The target is a Fido domain-containing protein from Gammaproteobacteria.

Target sequence: MAADESLEEGQTPLDPDEAEGLIPRWVATRGDLDAVESANIVRAYGWAANALRRGHTVADEAFLRGLHKAMFGQVWQWAGRYRRTERNIGIAPHQISTQLAQLFDDSAAWRTHETYPLEEQAWRLHHRLAWIHPFPNGNGRCSRLMADYYLEQHGLPRFSWGSTLAAEEVRALYIAAIRAADRGDFAPLAAFVRQ

Starting binder sequence: MRFRRLSRRQLKRFARALLRAAEQAKTEEDRMILIALAEQFGRLSRRELEELQREFEESGKIEGVTPEELLRFIKKRFRPYFWD

Co-folded model of the target and the binder:
Amino acid sequence: MAADESLEEGQTPLDPDEAEGLIPRWVATRGDLDAVESANIVRAYGWAANALRRGHTVADEAFLRGLHKAMFGQVWQWAGRYRRTERNIGIAPHQISTQLAQLFDDSAAWRTHETYPLEEQAWRLHHRLAWIHPFPNGNGRCSRLMADYYLEQHGLPRFSWGSTLAAEEVRALYIAAIRAADRGDFAPLAAFVRQ
Amino acid sequence: MRFRRLSRRQLKRFARALLRAAEQAKTEEDRMILIALAEQFGRLSRRELEELQREFEESGKIEGVTPEELLRFIKKRFRPYFWD
């Protein structure tokens, strides 16, 4: 029998277009890329812990860019910088800064007026970030971590993001939940974040 | 071993243990994560280490921790942020 599917996928060479902006020159395969990204994301723990200790507001542009830079800055030259290209997902690039400013103003208003429970504020923050899709890549990972730091800043436990589900189902259920939220149906996302 | 009770010398010893474990790691991902963890122990304040310890204890892990146990905890803890 051939090697398991994930090992074979890890040996797949990176597409040259995918490698644009890659910092470590030794990275050649998807497995190499996954390894350096996972390690970089773990390193961001220290950055985020320090930022929260200093009292930085999570639902804030500086925190968003700083977090993305901390998560990917050893791997990608574009870490922390908004995309300038159209994508299949996300809003027009020229709208990114304006829509993020609106999101963070909305988040402050939710908090001040108690418009939603804090957990709902967190997954609404996450959904809007995913919808805006501000960076060239890493938007899903970064937006989930943003929501969890938002919860932490308010003394609430992190979301599980489907951790009790079978690994092969998690991504598909997450994407379906995001698509439903795009249509105004938040029930799947609200359920998914605690599964 | 409890991170919040460790002297700076003990933290350095644990970081070196993480690096030795990285040399023996079975996958490139595990190796890179162990190296990252060793770097974090060299940079985190005692308060930040206490918070990491709290998370580890809440996960139901035993009182002592080895590099391998910490690796498993960290991979589980960060799994939601590894896939896109």
């Amino acid at each position: 029998m051939a090697a398991d599917e994930s090992l074979e996928e890890g040996q797949t060479p990176l597409d040259p277009d995918e490698a644009e902006g890659l910092i470590p020159r030794w990275v050649a395969t998807r497995g190499d890329l996954d390894a350096v990204e996972s390690a970089n994301i773990v390193r961001a723990y220290g950055w985020a812990a320090n930022a929260l200790r200093r009292g930085h507001t999570v639902a804030d542009e500086a925190f968003l860019r700083g977090l993305h830079k901390a998560m990917f800055g050893q791997v990608w030259q574009w870490a922390g910088r908004y995309r300038r290209t159209e994508r299949n997902i996300g809003i027009a690039p020229h709208q990114i800064s304006t829509q993020l400013a609106q999101l963070f103003d909305d988040s402050a208003a939710w908090r001040t007026h108690e418009t939603y429970p804090l957990e709902e504020q967190a997954w609404r923050l996450h959904h809007r970030l995913a919808w805006i899709h501000p960076f060239p890549n890493g938007n899903g990972r970064c937006s989930r971590l943003m929501a969890d730091y938002y919860l932490e800043q308010h003394g609430l436990p992190r979301f599980s993001w489907g951790s009790t589900l079978a690994a092969e189902e998690v991504r598909a259920l997450y994407i379906a939940a995001i698509r439903a939220a795009d249509r105004g149906d938040f029930a799947p996302l609200a359920a998914f974040v605690r599964q | 071993m409890r991170f919040r009770r460790l002297s700076r010398r003990q933290l350095k010893r644990f970081a070196r243990a993480l690096l030795r474990a990285a040399e023996q790691a079975k996958t490139e991902e595990d190796r890179m994560i162990l190296i990252a963890l060793a770097e974090q122990f060299g940079r985190l304040s005692r308060r930040e280490l206490e918070e990491l310890q709290r998370e580890f204890e809440e996960s139901g892990k035993i009182e002592g921790v080895t590099p391998e146990e910490l690796l498993r905890f960290i991979k589980k803890r960060f799994r939601p942020y590894f896939w896109d």

Every structure and outcome here is a computed prediction, with no assay behind it.

In round 1, the binder mutations S45Y, F78V and Y81I appear to impair predicted binding severely. In the parent sequence, F78 lies against target I41, V42 and Y45, while Y81 rests on target R144, L145 and D148 and hydrogen bonds to D148. S45 only grazes target R53. The mutant cannot be placed reliably on the target, so its contacts are unknown. Shrinking two aromatic side chains in helix 4 is a plausible cause, but the three mutations are not separated. None is kept.

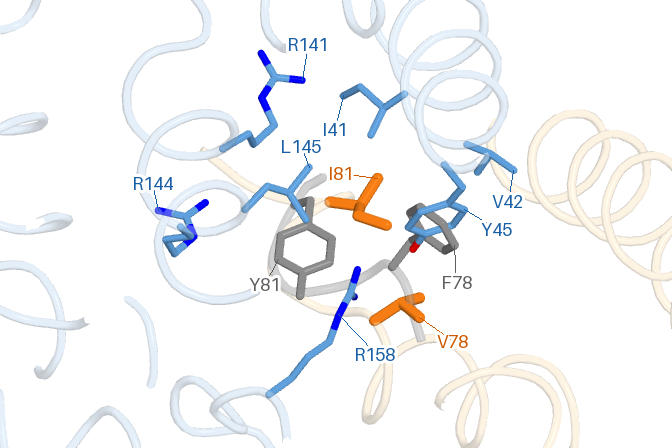
Binder Y81I and F78V near target I41, V42, Y45, R144 and L145, with old side chains in gray, new ones in orange and target residues in blue. Only one of the repeated predictions is pictured each time, with dashes for its possible hydrogen bonds; the description keeps to bonds found in a majority of the models.

After L18I, R47E and D84R in round 2, the binder is expected to match the parent sequence in affinity. Position 18 makes no lasting contact either way, and R47E gives up only a glancing one with target R53. The C-terminal D84 forms a salt bridge with target R141 and hydrogen bonds involving the backbone at target G140, R141 and R171. R84 instead pairs with target D34 and E37, but brings a positive charge close to R141. These effects may cancel, and the parent sequence stays.

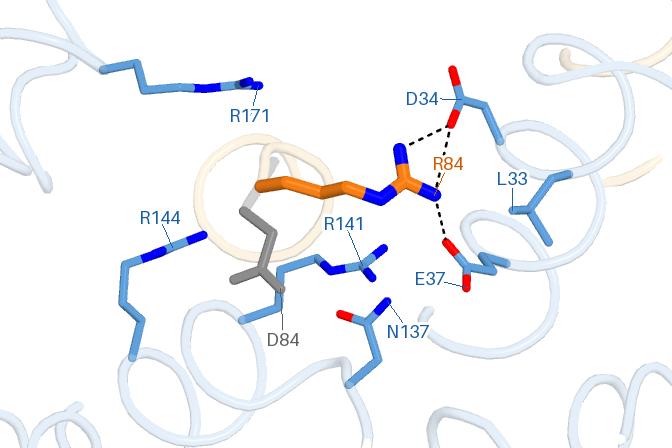
Binder D84R among target D34, E37, R141, R144 and R171.

In round 3, the E28L change in helix 2 of the binder increases its predicted affinity for the target. E28 touches only target A35, whereas leucine also reaches target W26 and D32. A nonpolar side chain probably suits the tryptophan and alanine, and it removes a negative charge from the vicinity of D32. The gain comes despite a lost hydrogen bond from binder Q40 to the backbone of target G46. E28L enters the parent sequence.

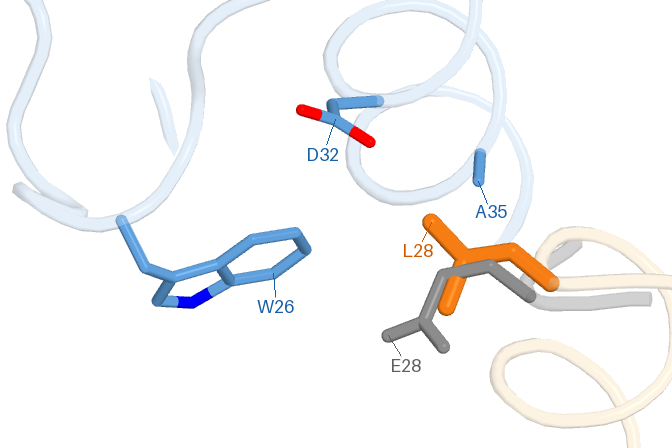
Binder E28L beside target W26, D32 and A35.

Predicted binding after D84P, in round 4, is about the same. Proline cannot form the salt bridge with target R141, but the binder's backbone at this position still hydrogen bonds to target R171 and now also to R144. The terminal acidic side chain seems dispensable. D84P is not adopted.

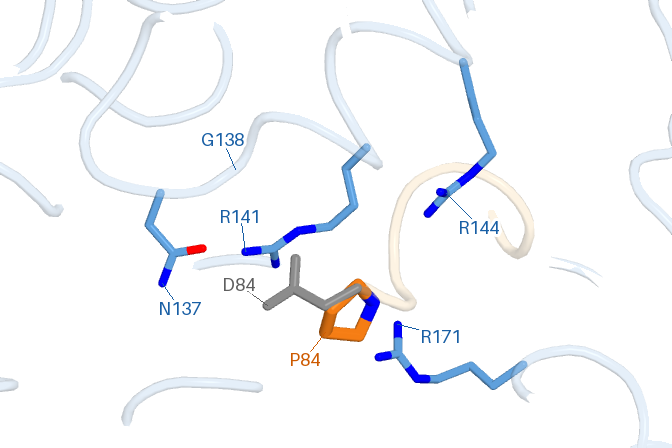
Binder D84P near target R141, R144 and R171.

Adding E29K, M32L and Q40E in round 5 should make binding tighter, according to the prediction. All three lie in helix 2. K29 stays against target A35 and S38, and trades the glutamate's hydrogen bond to S38 for a salt bridge with target D34. L32 keeps the methionine's contact with target A35 and extends it to V36. E40 rests on target R43, as Q40 does. Better charge matching and wider nonpolar packing are both reasonable explanations, though no single mutation can be credited. All three join L28 in the parent sequence.

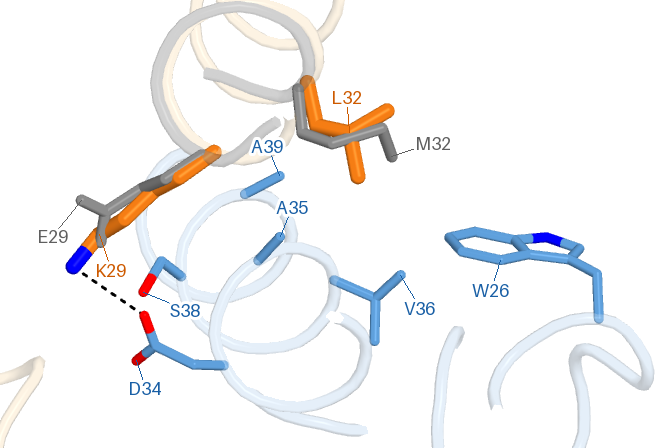
Binder E29K and M32L beside target D34, A35, V36 and S38.

Round 6 tries D84P on the updated parent sequence, and it appears to have no real effect on predicted binding. The salt bridge with target R141 goes again, and the backbone hydrogen bond shifts from target R171 to R144. As in round 4, the terminus seems able to settle in more than one way. D84 stays.

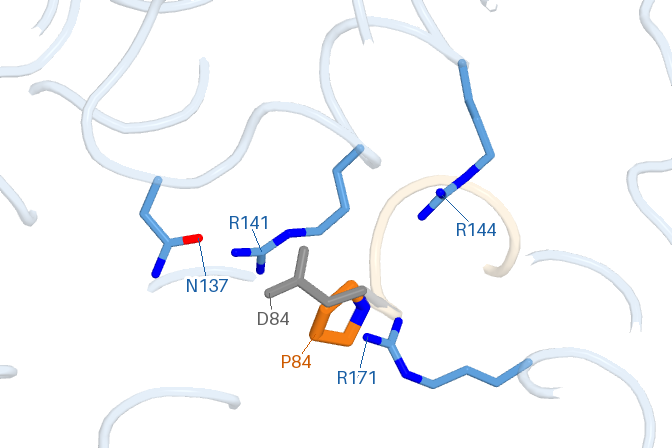
Binder D84P with target N137, R141, R144 and R171.

After K29N, E51F and F82Y in round 7, the binder is predicted to lose affinity relative to the parent sequence. The short, neutral N29 has no salt bridge with target D34 and only brushes A35 and S38. In helix 4, Y82 gains a hydrogen bond to the backbone of target S38 and keeps touching I41, but loses the phenylalanine's contact with V42. In helix 3, F51 replaces a like-charge approach to target E152 with packing, which looks helpful in itself. The losses at 29 or 82 may outweigh it. The set is dropped.

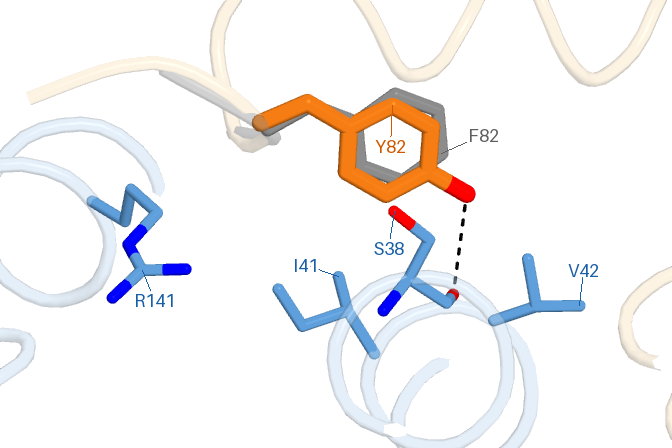
Binder F82Y beside target S38, I41 and V42.

In round 8, the R20K, L28R and K29E changes together decrease the binder's predicted affinity. Position 20, in helix 1, has no persistent target contact with either residue. R28 still touches target W26 and A35 and forms a salt bridge with D32. E29 recovers its hydrogen bond to target S38 but loses the salt bridge with D34. Rounds 7 and 8 both remove K29 and both fare worse, which suggests that the lysine matters, although replacing the nonpolar L28 could also contribute here. The parent sequence is unchanged.

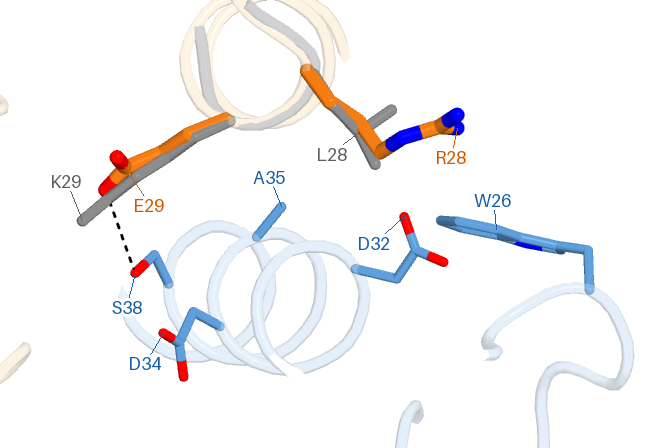
Binder L28R and K29E near target W26, D32, D34, A35 and S38.

Modelled binding after E48T, in round 9, is essentially the same. E48, in helix 3, lies against target A49. Threonine instead touches target Y45 and hydrogen bonds to R53. Nearby, binder E55 gains a hydrogen bond to target Y45 while binder R77 loses contact with it. This looks like an even exchange, and E48 is retained.

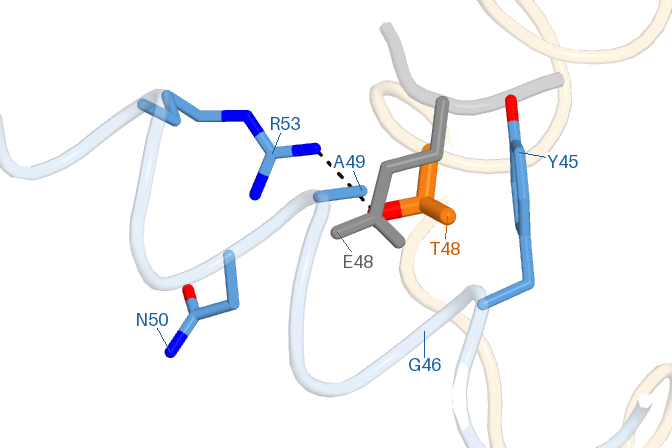
Binder E48T near target Y45, A49 and R53.

Adding R47E in round 10 should make no difference to predicted binding. R47, in helix 3, sits against target R53 despite their like charges. Glutamate removes that repulsion and keeps the contact, but forms no salt bridge. The pair may be too exposed to solvent for charge to matter much. The mutation is not carried forward.

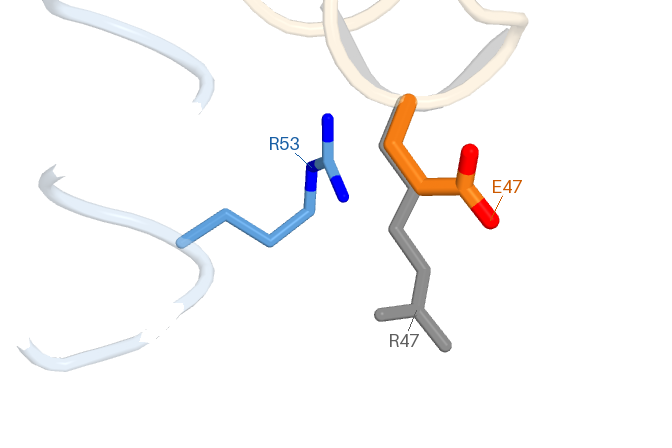
Binder R47E beside target R53.

In round 11, I33M, R77V and Y81F appear to impair predicted binding greatly. M33 touches target S38 and V42 just as isoleucine does. V77 gives up the arginine's contacts with target Y45 and R158. F81 stays on target L145 and D148, but it has no hydroxyl to hydrogen bond with D148, and it loses contact with R144. Helix 4 also loosens elsewhere, with binder I74 leaving target V42 and binder F78 leaving target I41. Both this round and round 1 replace Y81, making the tyrosine a likely anchor, though neither tests it alone. All three mutations are discarded.

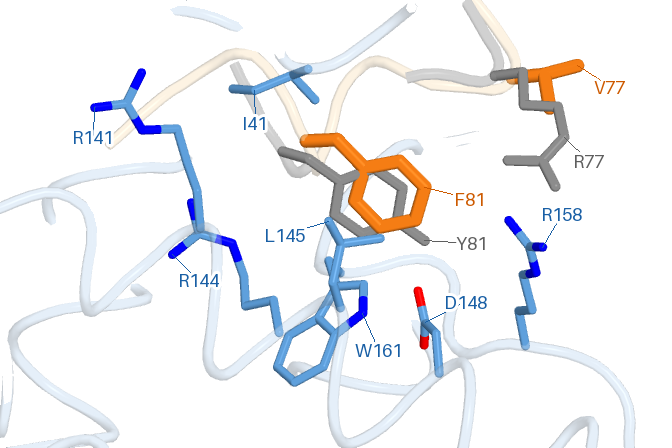
Binder Y81F and R77V near target R144, L145, D148 and R158.

After L52Y in round 12, the binder is expected to be on a par with the parent sequence in affinity. L52, in helix 3, scarcely reaches target Y45, and the larger tyrosine rests against it. Binder R77 loses its contact with that same ring, so one partner may simply be replacing another. L52 stays.

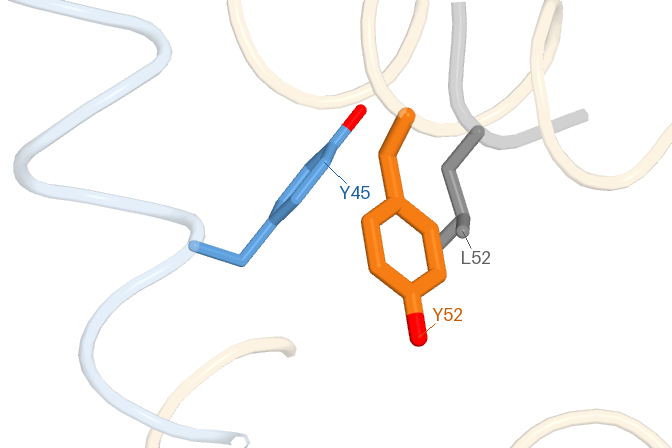
Binder L52Y beside target Y45.

In round 13, the E48F, L52I and R77Q changes do not appreciably alter the binder's predicted affinity. F48 leaves target A49 and lies across V42, Y45 and G46, and I52 makes fuller contact with Y45 than leucine does. Q77 loses the contacts with target Y45 and R158, along with the like-charge approach to R158. The contacts do not make clear why the added nonpolar packing brings no gain. None of the three is kept.

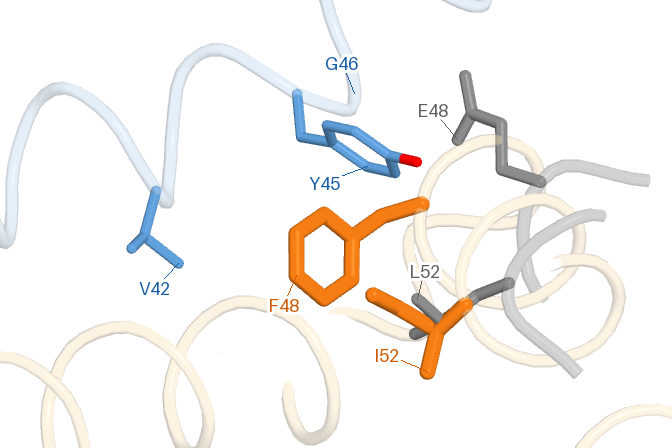
Binder E48F and L52I near target V42, Y45 and G46, with the old binder laid onto the new pose.

Computed binding after R77E, in round 14, is about the same. Glutamate might be expected to pair with target R158, but it makes no stable target contact, and binder Y81 picks up a hydrogen bond to R158 instead. The arginine's contacts with target Y45 and R158 therefore seem expendable, which makes their loss a less likely explanation for round 11. The parent sequence keeps R77.

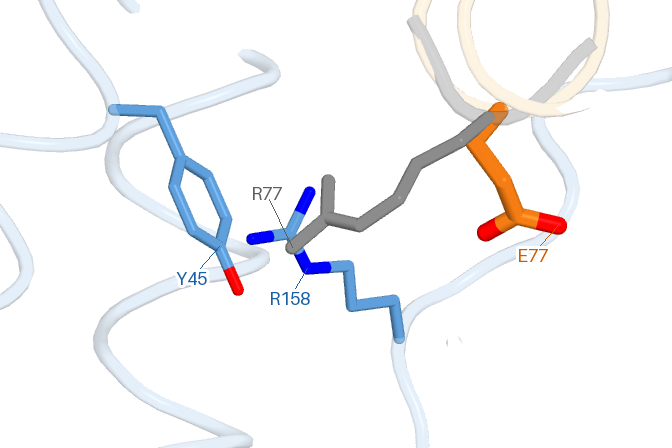
Binder R77E near target Y45 and R158.

Adding A36L in round 15 should make predicted binding much weaker. A36, in helix 2, faces target A39 and R43, and leucine touches the same residues. The differences are in its neighbors: binder L28 loses target D32, and binder I33 shifts from target V42 to A39. A new salt bridge between binder E40 and target R43 does not compensate. The likely reason is that the helices approach too closely here for a bulky side chain, so leucine pushes helix 2 out of position. A36 is retained.

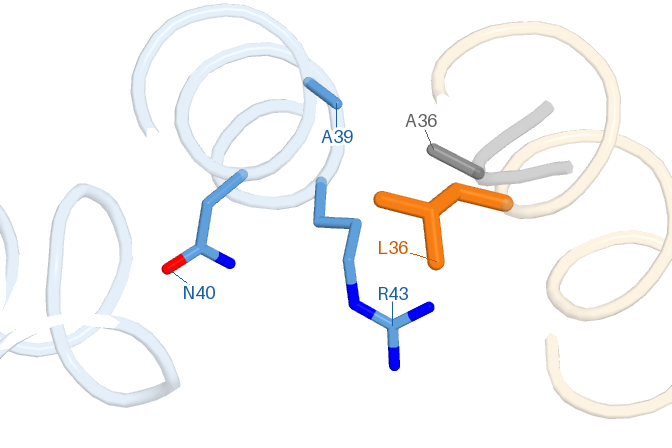
Binder A36L facing target A39, N40 and R43.

In round 16, R47E, E48D and D84P appear to leave predicted binding unchanged. E47 has only slight contact with target R53, while D48 forms a salt bridge with R53 and stays against A49. P84 loses the salt bridge with target R141 and the hydrogen bond to R171, and merely skims that region. The result fits the tolerance already seen at all three positions, and the mutations are not adopted.

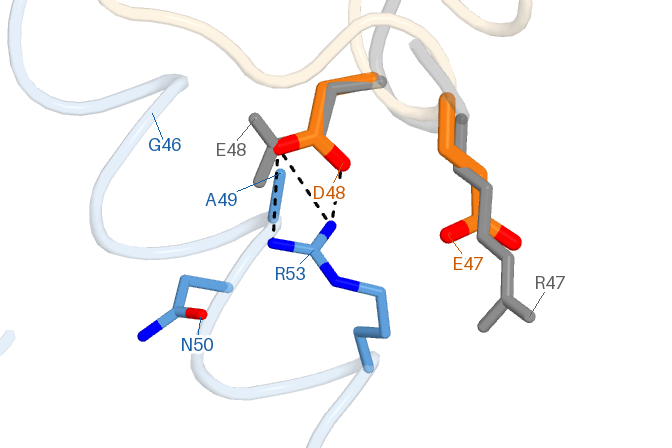
Binder E48D and R47E near target G46, A49, N50 and R53.

The best design is the parent sequence from round 5, carrying E28L, E29K, M32L and Q40E. It has a confidently modelled interface and is predicted to bind better than the starting binder.

Final binder sequence: MRFRRLSRRQLKRFARALLRAAEQAKTLKDRLILIALAEEFGRLSRRELEELQREFEESGKIEGVTPEELLRFIKKRFRPYFWD

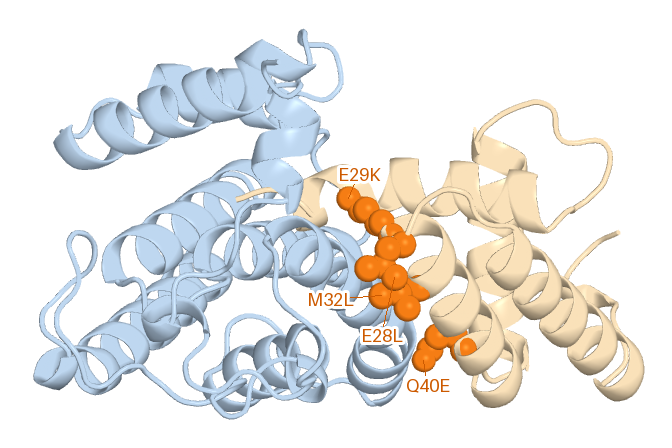
The whole final complex, with the target in pale blue, the binder in pale orange and the side chains that differ from the start as orange spheres.

The predictions favor a binder whose helix 2 fits closely along the target helix running from D32 to R43. That means leucine at binder position 28, against target W26 and A35, and a small alanine at 36, opposite target A39 and R43. These two preferences rest on single mutations. Lysine at 29, paired with target D34, and leucine at 32, over target A35 and V36, are favored as part of a group that includes E40. Binder I33 and L37 cover target V42.

The other side of the modelled interface rests on aromatic residues in and just after helix 4. Binder F78 and F82 cover target I41 and V42, and binder Y81 lies on target L145 with a hydrogen bond to D148. The evidence for keeping them comes from combined mutations. Binder P80 and W83 contact target R144, with W83 also reaching V170, R171 and Y174, but neither is tested.

The predictions argue against bulk at binder position 36 and, less directly, against removing the positive charge at 29 or replacing the aromatics at 78, 81 and 82. Binder positions 47, 48, 52, 77 and 84 tolerate substitution, but new salt bridges or extra packing at these sites bring no predicted gain.